A phenylalanine on a β-strand, next to a pair of glutamates, is the most distinctive residue of this site on a bacterial fibronectin type-III domain-containing protein. The binder is a nanobody. All structures and judgements of binding here come from computation, and none from experiment.

Target sequence: MAVSFGVFGTDTMDKIGVYSLRIESEIAPNKWIEEFTVYGSSDPDTFYAMDTIQHGGDFYFDGMPGVKYRAVMVAYAKNASGYEYSKEMACTGRYCE

Starting nanobody: QVQLVESGGGLVQPGGSLRLSCVASGFTFSSYRIVNMGWFRQAPGKEREGLSLIKLDSDGDTSYSDSVKGRFTISRDNAKNTVYLQMNSLKPEDTAVYYCVARELTPGRGDRYWGQGTQVTVSS

Co-folded model of the target and the binder:
């Protein structure tokens, strides 16, 4: 499976990307449990970019046949004025918004 | 790469207990990172069923499927990269091959590794 992610800043950012990406599976209708979380700091080449307005990429993981997955992202962006973390953003399948 | 070795399977009577062990090991590559481990099972003619998961980070959060919650307990020995599944109040329906699983993070990937499985048979 692939999770495609994209993070946009308001302007050119010193650092921008994915703070965390939580992969969840649906065990019952609308009942989601965490499978694992990857943190951007542990894989900065995949999850962060420097001196740019945006960063995007793909994260690949093994899922079970017949199981629905979603990704919950927290984005990060830093400029000269400060930094912020996004609210959690859930997606289904291949794209996080 | 990660290798998983299960032990502790066998024959047990209904209502009995059994403790499974799974050791994670690999070839001598210092960059492997395992973020969780857990247990699946597969009964004859059925699909693999996830049973329990334990995080290997500092908070050690656990999760259980409804079918085993309250009867099975997952635990970990961080020093040995070993997880255990304590199975209590066993039922004939728990008869299956039990698989250890681990998830490894590498750049851009979260790969899952499976053990060879250990047979658990619950029978009178």
């Amino acid at each position: 499976m692939a999770v495609s992610f994209g993070v946009f800043g308001t302007d050119t950012m010193d650092k921008i990307g994915v703070y965390s990406l939580r992969i969840e599976s649906e065990i019952a209708p609308n009942k989601w449990i965490e499978e694992f979380t990857v943190y951007g700091s542990s894989d900065p080449d995949t999850f962060y970019a420097m001196d740019t307005i945006q960063h995007g990429g793909d994260f690949y993981f093994d899922g079970m046949p017949g199981v629905k997955y979603r990704a919950v992202m927290v984005a990060y962006a830093k400029n000269a004025s400060g930094y912020e973390y996004s609210k959690e953003m859930a997606c289904t399948g291949r794209y996080c918004e | 790469q990660v290798q998983l070795v299960e032990s502790g399977g066998g024959l047990v009577q209904p209502g009995g207990s059994l403790r499974l062990s799974c050791v994670a090991s690999g070839f001598t590559f210092s960059s492997y990172r395992i973020v969780n481990m857990g247990w699946f099972r597969q009964a004859p003619g059925k699909e693999r069923e996830g049973l329990s998961l334990i995080k290997l980070d500092s908070d050690g959060d656990t999760s259980y499927s409804d079918s085993v919650k309250g009867r099975f307990t997952i635990s970990r020995d961080n020093a040995k990269n070993t997880v255990y599944l304590q199975m209590n109040s066993l039922k004939p329906e728990d008869t299956a091959v039990y698989y250890c699983v681990a998830r490894e993070l590498t750049p851009g990937r979260g790969d899952r590794y499976w053990g060879q499985g250990t047979q658990v048979t619950v029978s009178s």

Numbering runs sequentially along each chain and follows no antibody scheme. The phenylalanine is target Phe36, and the binder's CDR3 covers it with Arg103 and Leu105 while pairing backbone to backbone with target Tyr60. Binder Lys55 forms a salt bridge with target Glu34, binder Arg103 and Arg112 do so with target Glu35, and the framework rests against target Met64. Each mutant is made from, and compared with, the best design so far, called the template.

## Mutant 1: R103K and G110A

With R103K and G110A in CDR3, predicted binding is reduced. Lys103 still lies against target Phe36, but its salt bridge goes to target Asp62, whereas the arginine's went to Glu35. Ala110 reaches target Phe36 and Phe59 but loses the glycine's backbone hydrogen bond with Asp62. Either loss may outweigh the new packing, and neither substitution is kept.

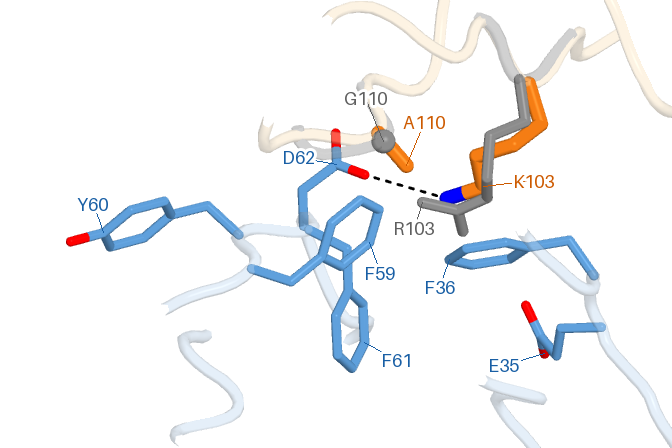
G110A and R103K near target Glu35, Phe36, Phe59 and Asp62, with old side chains gray, new ones orange and target residues blue. These views use one predicted model apiece and draw its polar contacts as dashes; the text counts only contacts that most of the models share.

## Mutant 2: K55F and D111T

The pair K55F in CDR2 and D111T in CDR3 scores far below the template. No reliable complex is predicted, so only the old contacts offer clues. Threonine removes a negative charge near target Asp62, which ought to be benign. Phenylalanine cannot keep the salt bridge to target Glu34 and is the likelier cause.

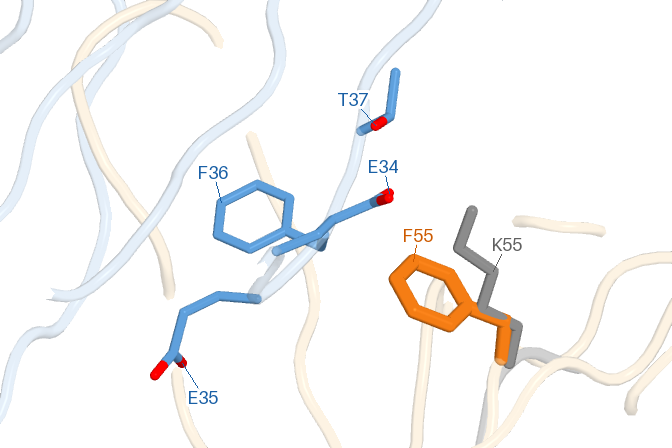
K55F overlaid on the template's pose, beside target Glu34 and Thr37.

## Mutant 3: R33T and V35N

R33T and V35N, both in CDR1, make predicted binding much weaker. In the template, binder Arg33 only grazes target Ser42, and binder Val35 target Phe36. Such marginal contacts do not explain why the mutant cannot be placed with confidence.

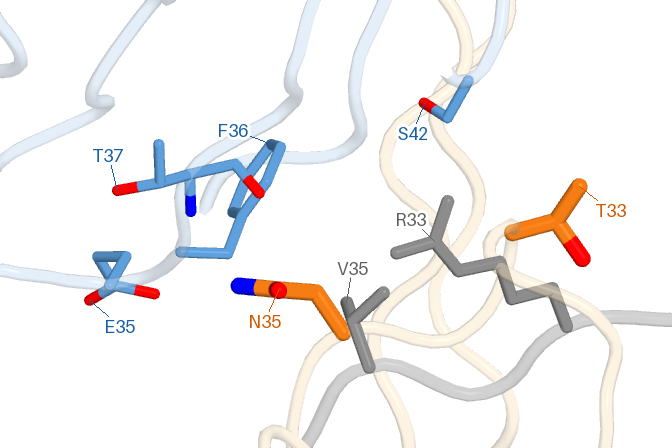
V35N and R33T superimposed on the template's pose, near target Phe36 and Ser42.

## Mutant 4: R103Y and G108V

Together, R103Y and G108V are predicted to be very harmful, and the binding mode becomes uncertain. Tyrosine lacks the charge that pairs Arg103 with target Glu35. The backbone of binder Gly108 hydrogen-bonds to target Asp43, Thr46 and Tyr60, an arrangement that a β-branched valine may distort.

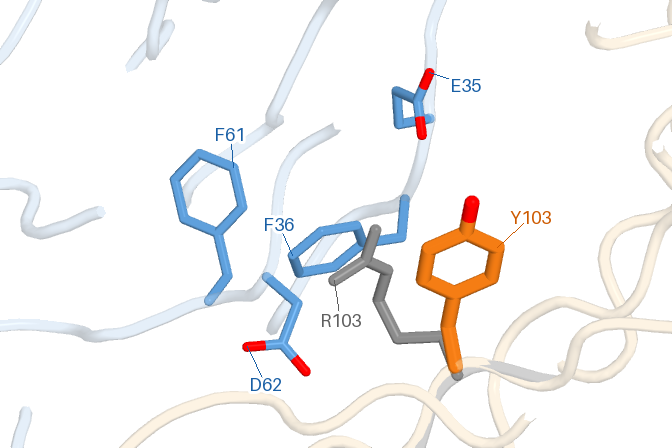
R103Y laid onto the template's pose, with target Glu35, Phe36 and Asp62.

## Mutant 5: K55F, T106S and D111T

Combining K55F and D111T with T106S greatly reduces predicted binding. Binder Thr106 hardly meets target Asp43, so serine changes little of the known interface. The salt bridge to target Glu34 is again forfeited, and again no dependable complex emerges.

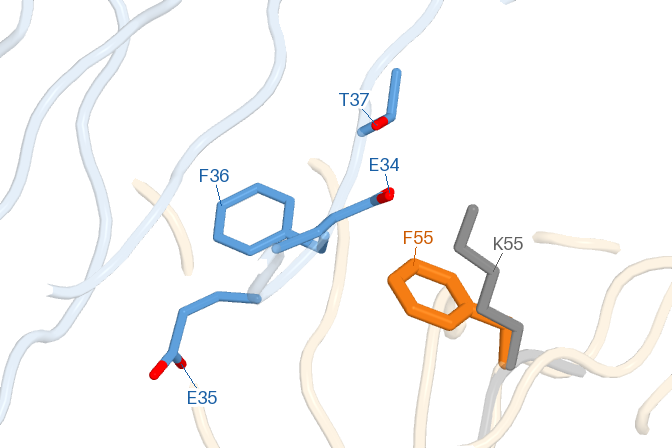
K55F set on the template's pose, alongside target Glu34 through Thr37.

## Mutant 6: R33K, R109K and G110R

The mutant carrying R33K, R109K and G110R scores far below the template and has no trustworthy placement. The lysines conserve charge, although Lys109 may cover target Tyr60 less well than arginine does. Arg110 puts a long, charged side chain where the loop's backbone meets target Tyr60 and Asp62, plausibly the larger disturbance.

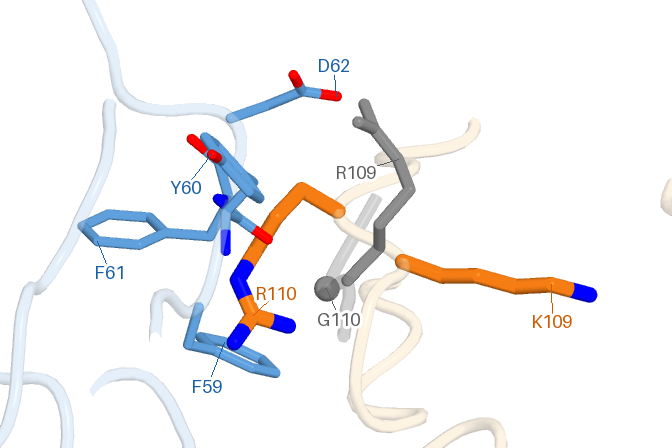
G110R and R109K overlaid on the template's pose, near target Phe59, Tyr60 and Asp62.

## Mutant 7: V35N, K55F and G110L

With V35N, K55F and G110L, predicted binding is much weaker, and the starting design remains the template. The complex is too uncertain to show whether Leu110 preserves the backbone pairing with target Tyr60. Both accompanying substitutions have already appeared in poorly scoring mutants, so the leucine cannot be judged separately.

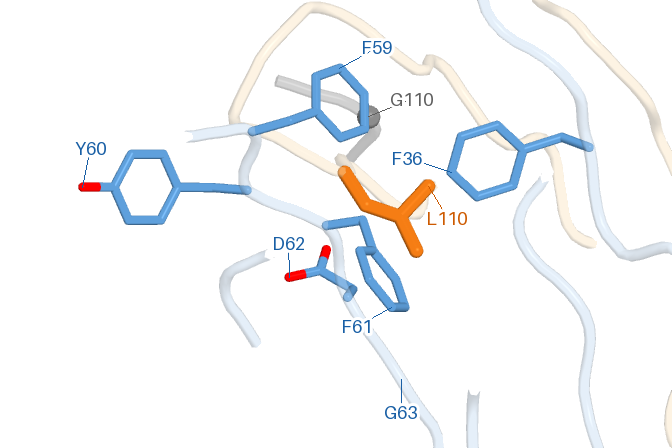
G110L superimposed on the template's pose, among target Phe36, Phe59, Tyr60 and Asp62.

## Mutant 8: G110M and D111L

With G110M and D111L, predicted binding is improved, and both pass into the template. Met110 keeps the backbone bond with target Tyr60, gives up the one with Asp62, and packs against target Phe36 and Phe59. A flexible, nonpolar side chain is well suited to such aromatic surfaces. Leu111 only brushes target Asp62, but removes the like charge beside it.

Nearby, binder Arg103 moves its hydrogen bond from the backbone of target Asp62 to that of Glu35, binder Leu105 leaves target Phe36 for Ser42, and binder Arg112 loses its salt bridge. The gain may come from packing, relief of repulsion, or both.

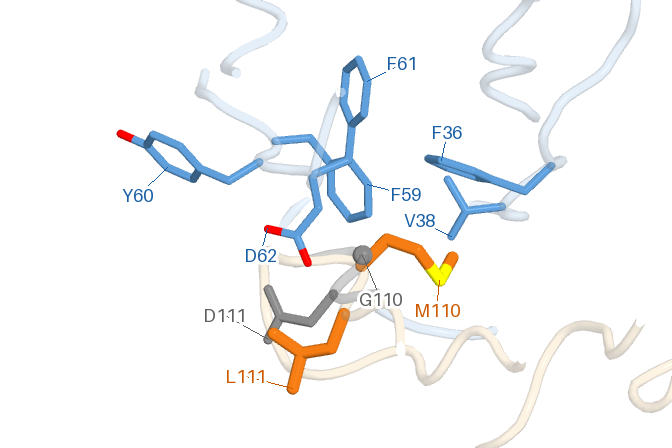
G110M and D111L with target Phe36, Phe59, Tyr60 and Asp62.

## Mutant 9: V35N, D59S and R103Y

V35N, D59S and R103Y together score below the new template. Binder positions 35 and 59 make no lasting contact before or after. Tyr103 still packs against target Glu35 and Phe36, but holds Glu35 by a neutral hydrogen bond in place of a salt bridge. That exchange, or an indirect effect on the loops, may offset added packing elsewhere, such as binder Leu53 against target Glu34.

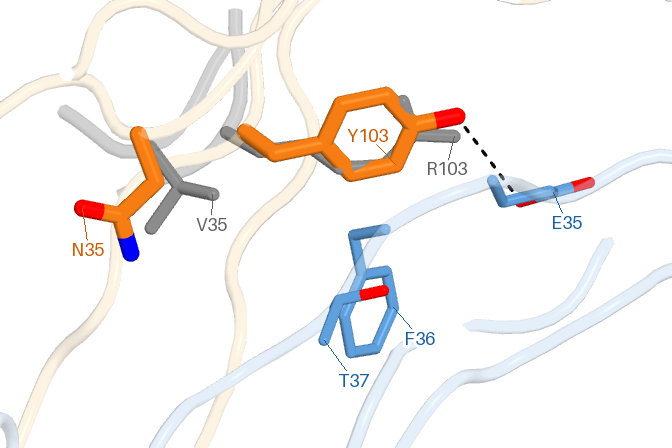
R103Y and V35N beside target Glu35, Phe36 and Thr37.

## Mutant 10: V35N and S58P

V35N with S58P is predicted to be very harmful and yields no convincing complex. Neither position steadily touches the target in the template, so contacts give no explanation. Proline may constrain CDR2, or asparagine may unsettle CDR1.

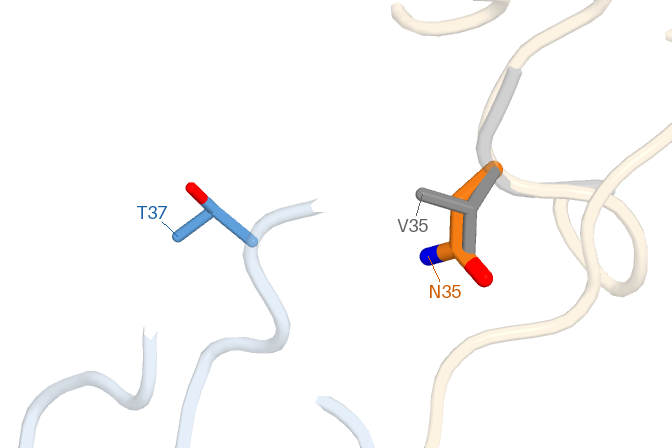
V35N laid onto the template's pose, near target Thr37.

## Mutant 11: R103Y, G108R and R112K

After R103Y, G108R and R112K, predicted binding is essentially unchanged, and the template is retained. Tyr103 again gives up the salt bridge to target Glu35, but Lys112 now supplies one, perhaps in compensation. Arg108 keeps the backbone bonds to target Asp43 and Tyr60, and leans on Thr46 instead of hydrogen-bonding to it. Glycine is therefore not indispensable at binder position 108.

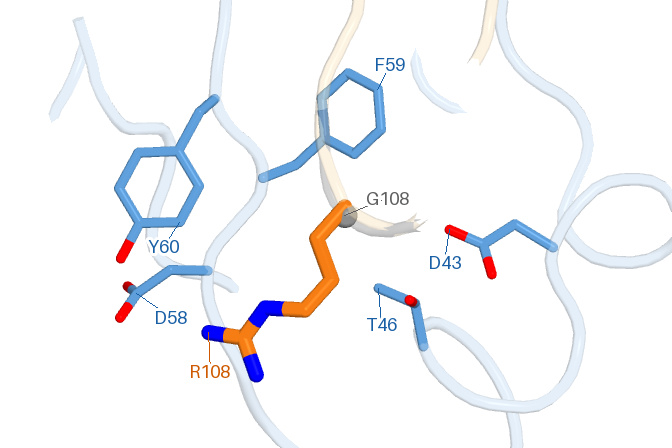
G108R with target Asp43, Thr46 and Tyr60.

## Mutant 12: G108Y and M110W

G108Y and M110W sharply reduce predicted binding, leaving no reliable model of the complex. Both put rigid rings into the stretch of CDR3 that pairs with target Tyr60. Tryptophan may be too bulky for the space methionine occupies against target Phe36 and Phe59, though the tyrosine could also be responsible.

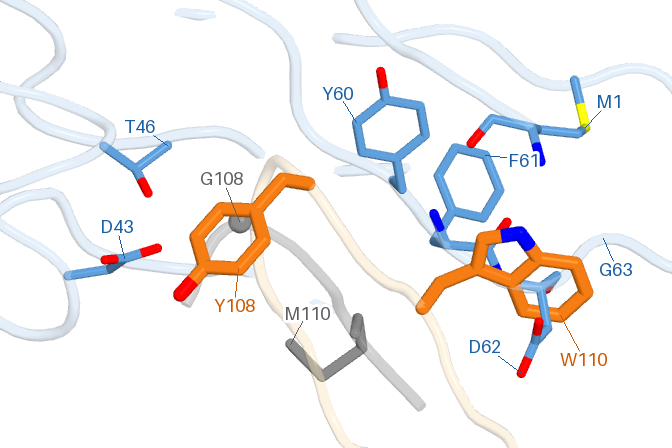
M110W and G108Y overlaid on the template's pose, near target Asp43, Thr46, Tyr60 and Asp62.

## Mutant 13: K55N, G108N and L111Y

The combination of K55N, G108N and L111Y scores far below the template, and its placement is uncertain. Asn55 cannot form the salt bridge to target Glu34, Asn108 may alter the backbone facing target Asp43 and Thr46, and Tyr111 adds bulk near target Asp62. Their effects cannot be separated.

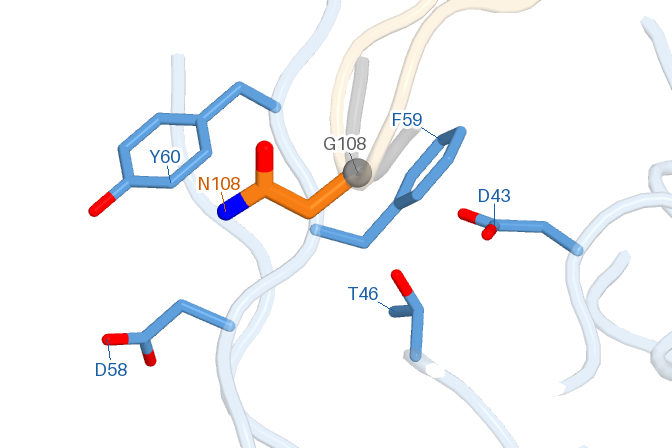
G108N beside target Asp43, Thr46 and Tyr60.

## Mutant 14: N36R, G108Y and R109Y

N36R, G108Y and R109Y give much weaker predicted binding, with no settled binding mode. Binder Asn36 in CDR1 hydrogen-bonds to the backbone of target Glu35, a close contact that the longer arginine may not reproduce. The adjacent tyrosines may also crowd the loop where binder Arg109 lies on target Tyr60.

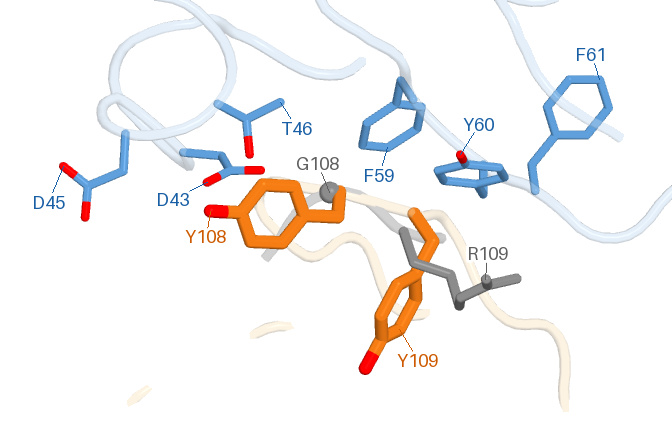
G108Y and R109Y set on the template's pose, with target Asp43, Thr46 and Tyr60.

## Mutant 15: R103K, M110Y and R112K

As a set, R103K, M110Y and R112K are predicted to be very harmful. Without a credible complex, the cause can only be inferred. Lys112 is tolerated in mutant 11, which points to the other substitutions: Lys103 loses target Glu35 in mutant 1, and Tyr110 may fit against target Phe36 and Phe59 less readily than methionine.

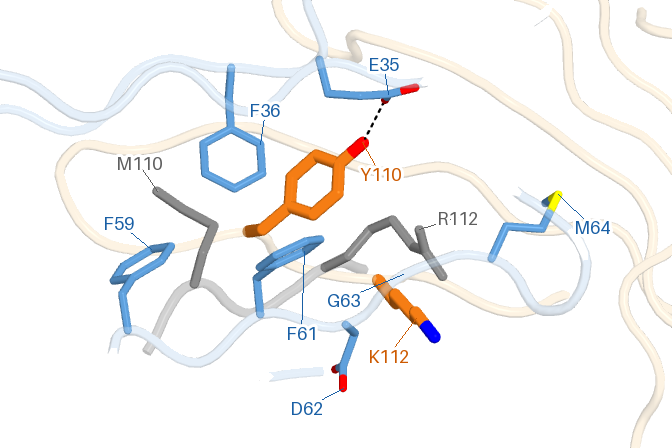
M110Y and R112K among target Glu35, Phe36, Phe59 and Asp62.

## Mutant 16: K55L, D61R and R103Y

With K55L, D61R and R103Y, predicted binding is much stronger, and this mutant becomes the template. Binder Asp61 in CDR2 has no stable contact, whereas Arg61 takes over the salt bridge to target Glu34 and hydrogen-bonds to target Thr37. Leu55, replacing the lysine that made that bridge, packs against target Thr37 and Tyr39. CDR2 thus keeps the charge pair and adds nonpolar contact, which may explain the contrast with earlier mutants that remove Lys55 without replacing its charge.

Tyr103 lies against target Glu35 and Phe36 and hydrogen-bonds to the Glu35 backbone. Binder Asn36 shifts its hydrogen bond to the backbone of target Thr37, and framework Phe40 gains contact with target Glu35 and Met64. No single substitution can be given the credit.

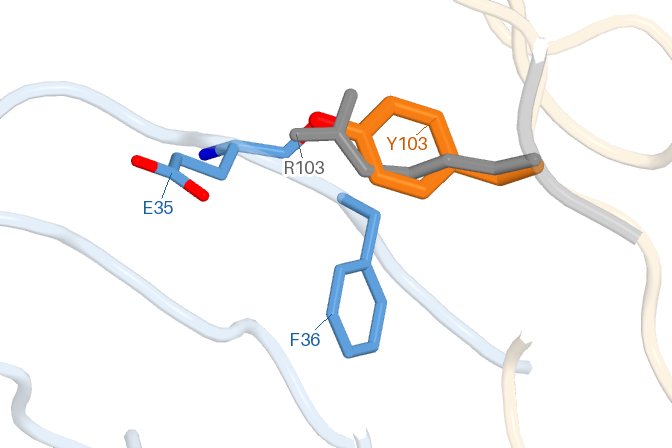
R103Y against target Glu35 and Phe36.

## Mutant 17: G108V and R112F

G108V and R112F greatly reduce predicted binding and are not kept. In the template, binder Arg112 again forms a salt bridge with target Glu35 and hydrogen-bonds to the backbone of target Asp62; a phenylalanine side chain can do neither. Valine may also strain the loop, as proposed for mutant 4, but there is no reliable complex to inspect.

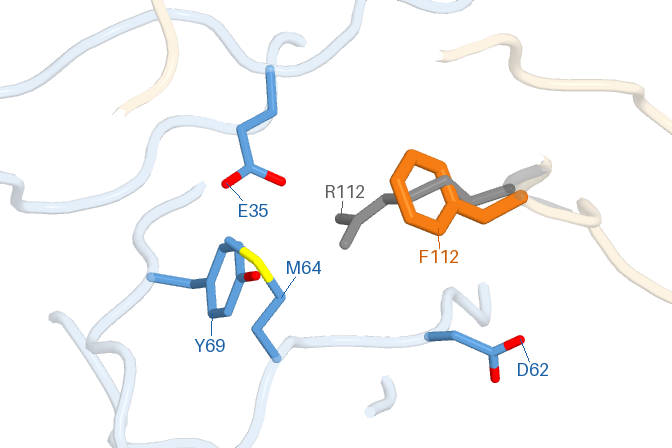
R112F overlaid on the template's pose, near target Glu35, Asp62 and Met64.

## The design and its site

The best design is mutant 16, which carries K55L, D61R, R103Y, G110M and D111L. It scores far above the starting nanobody, and its interface is predicted with confidence.

Final nanobody: QVQLVESGGGLVQPGGSLRLSCVASGFTFSSYRIVNMGWFRQAPGKEREGLSLILLDSDGRTSYSDSVKGRFTISRDNAKNTVYLQMNSLKPEDTAVYYCVAYELTPGRMLRYWGQGTQVTVSS

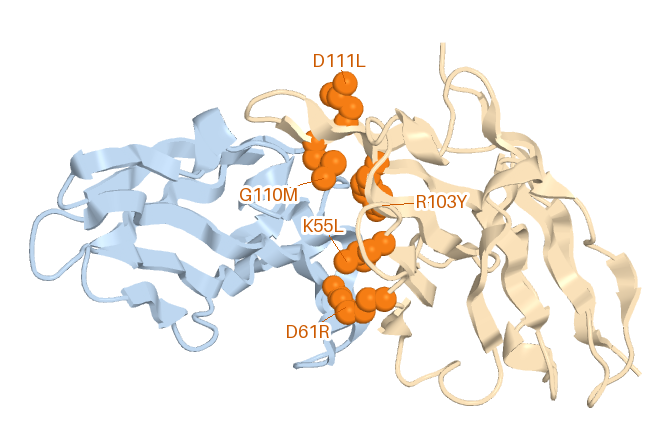
The final complex, with the target pale blue, the binder pale orange and side chains that differ from the start as orange spheres.

The predictions favor a binder that covers the target's aromatic residues while giving its glutamates positive partners. Binder Tyr103 and a flexible, nonpolar Met110 cover target Phe36, binder Leu105 joins Met110 on target Phe59, and binder Leu55 extends the packing to target Tyr39. Binder Arg61 and Arg112 pair with target Glu34 and Glu35, respectively, while an uncharged residue at binder position 111 avoids repelling target Asp62. The backbone of binder residues 108 and 110 holds CDR3 against target Tyr60, and framework Phe40 and Trp114 rest on target Met64.

Because every mutant combines substitutions, the cautions are inferences. The predictions disfavor leaving either target glutamate without a positive partner, although that partner can move to another binder position. They also disfavor aromatic rings or arginine at binder position 110, and asparagine in place of binder Val35. At binder position 108 they favor keeping glycine, with arginine tolerated in one combination and valine, asparagine and tyrosine best avoided.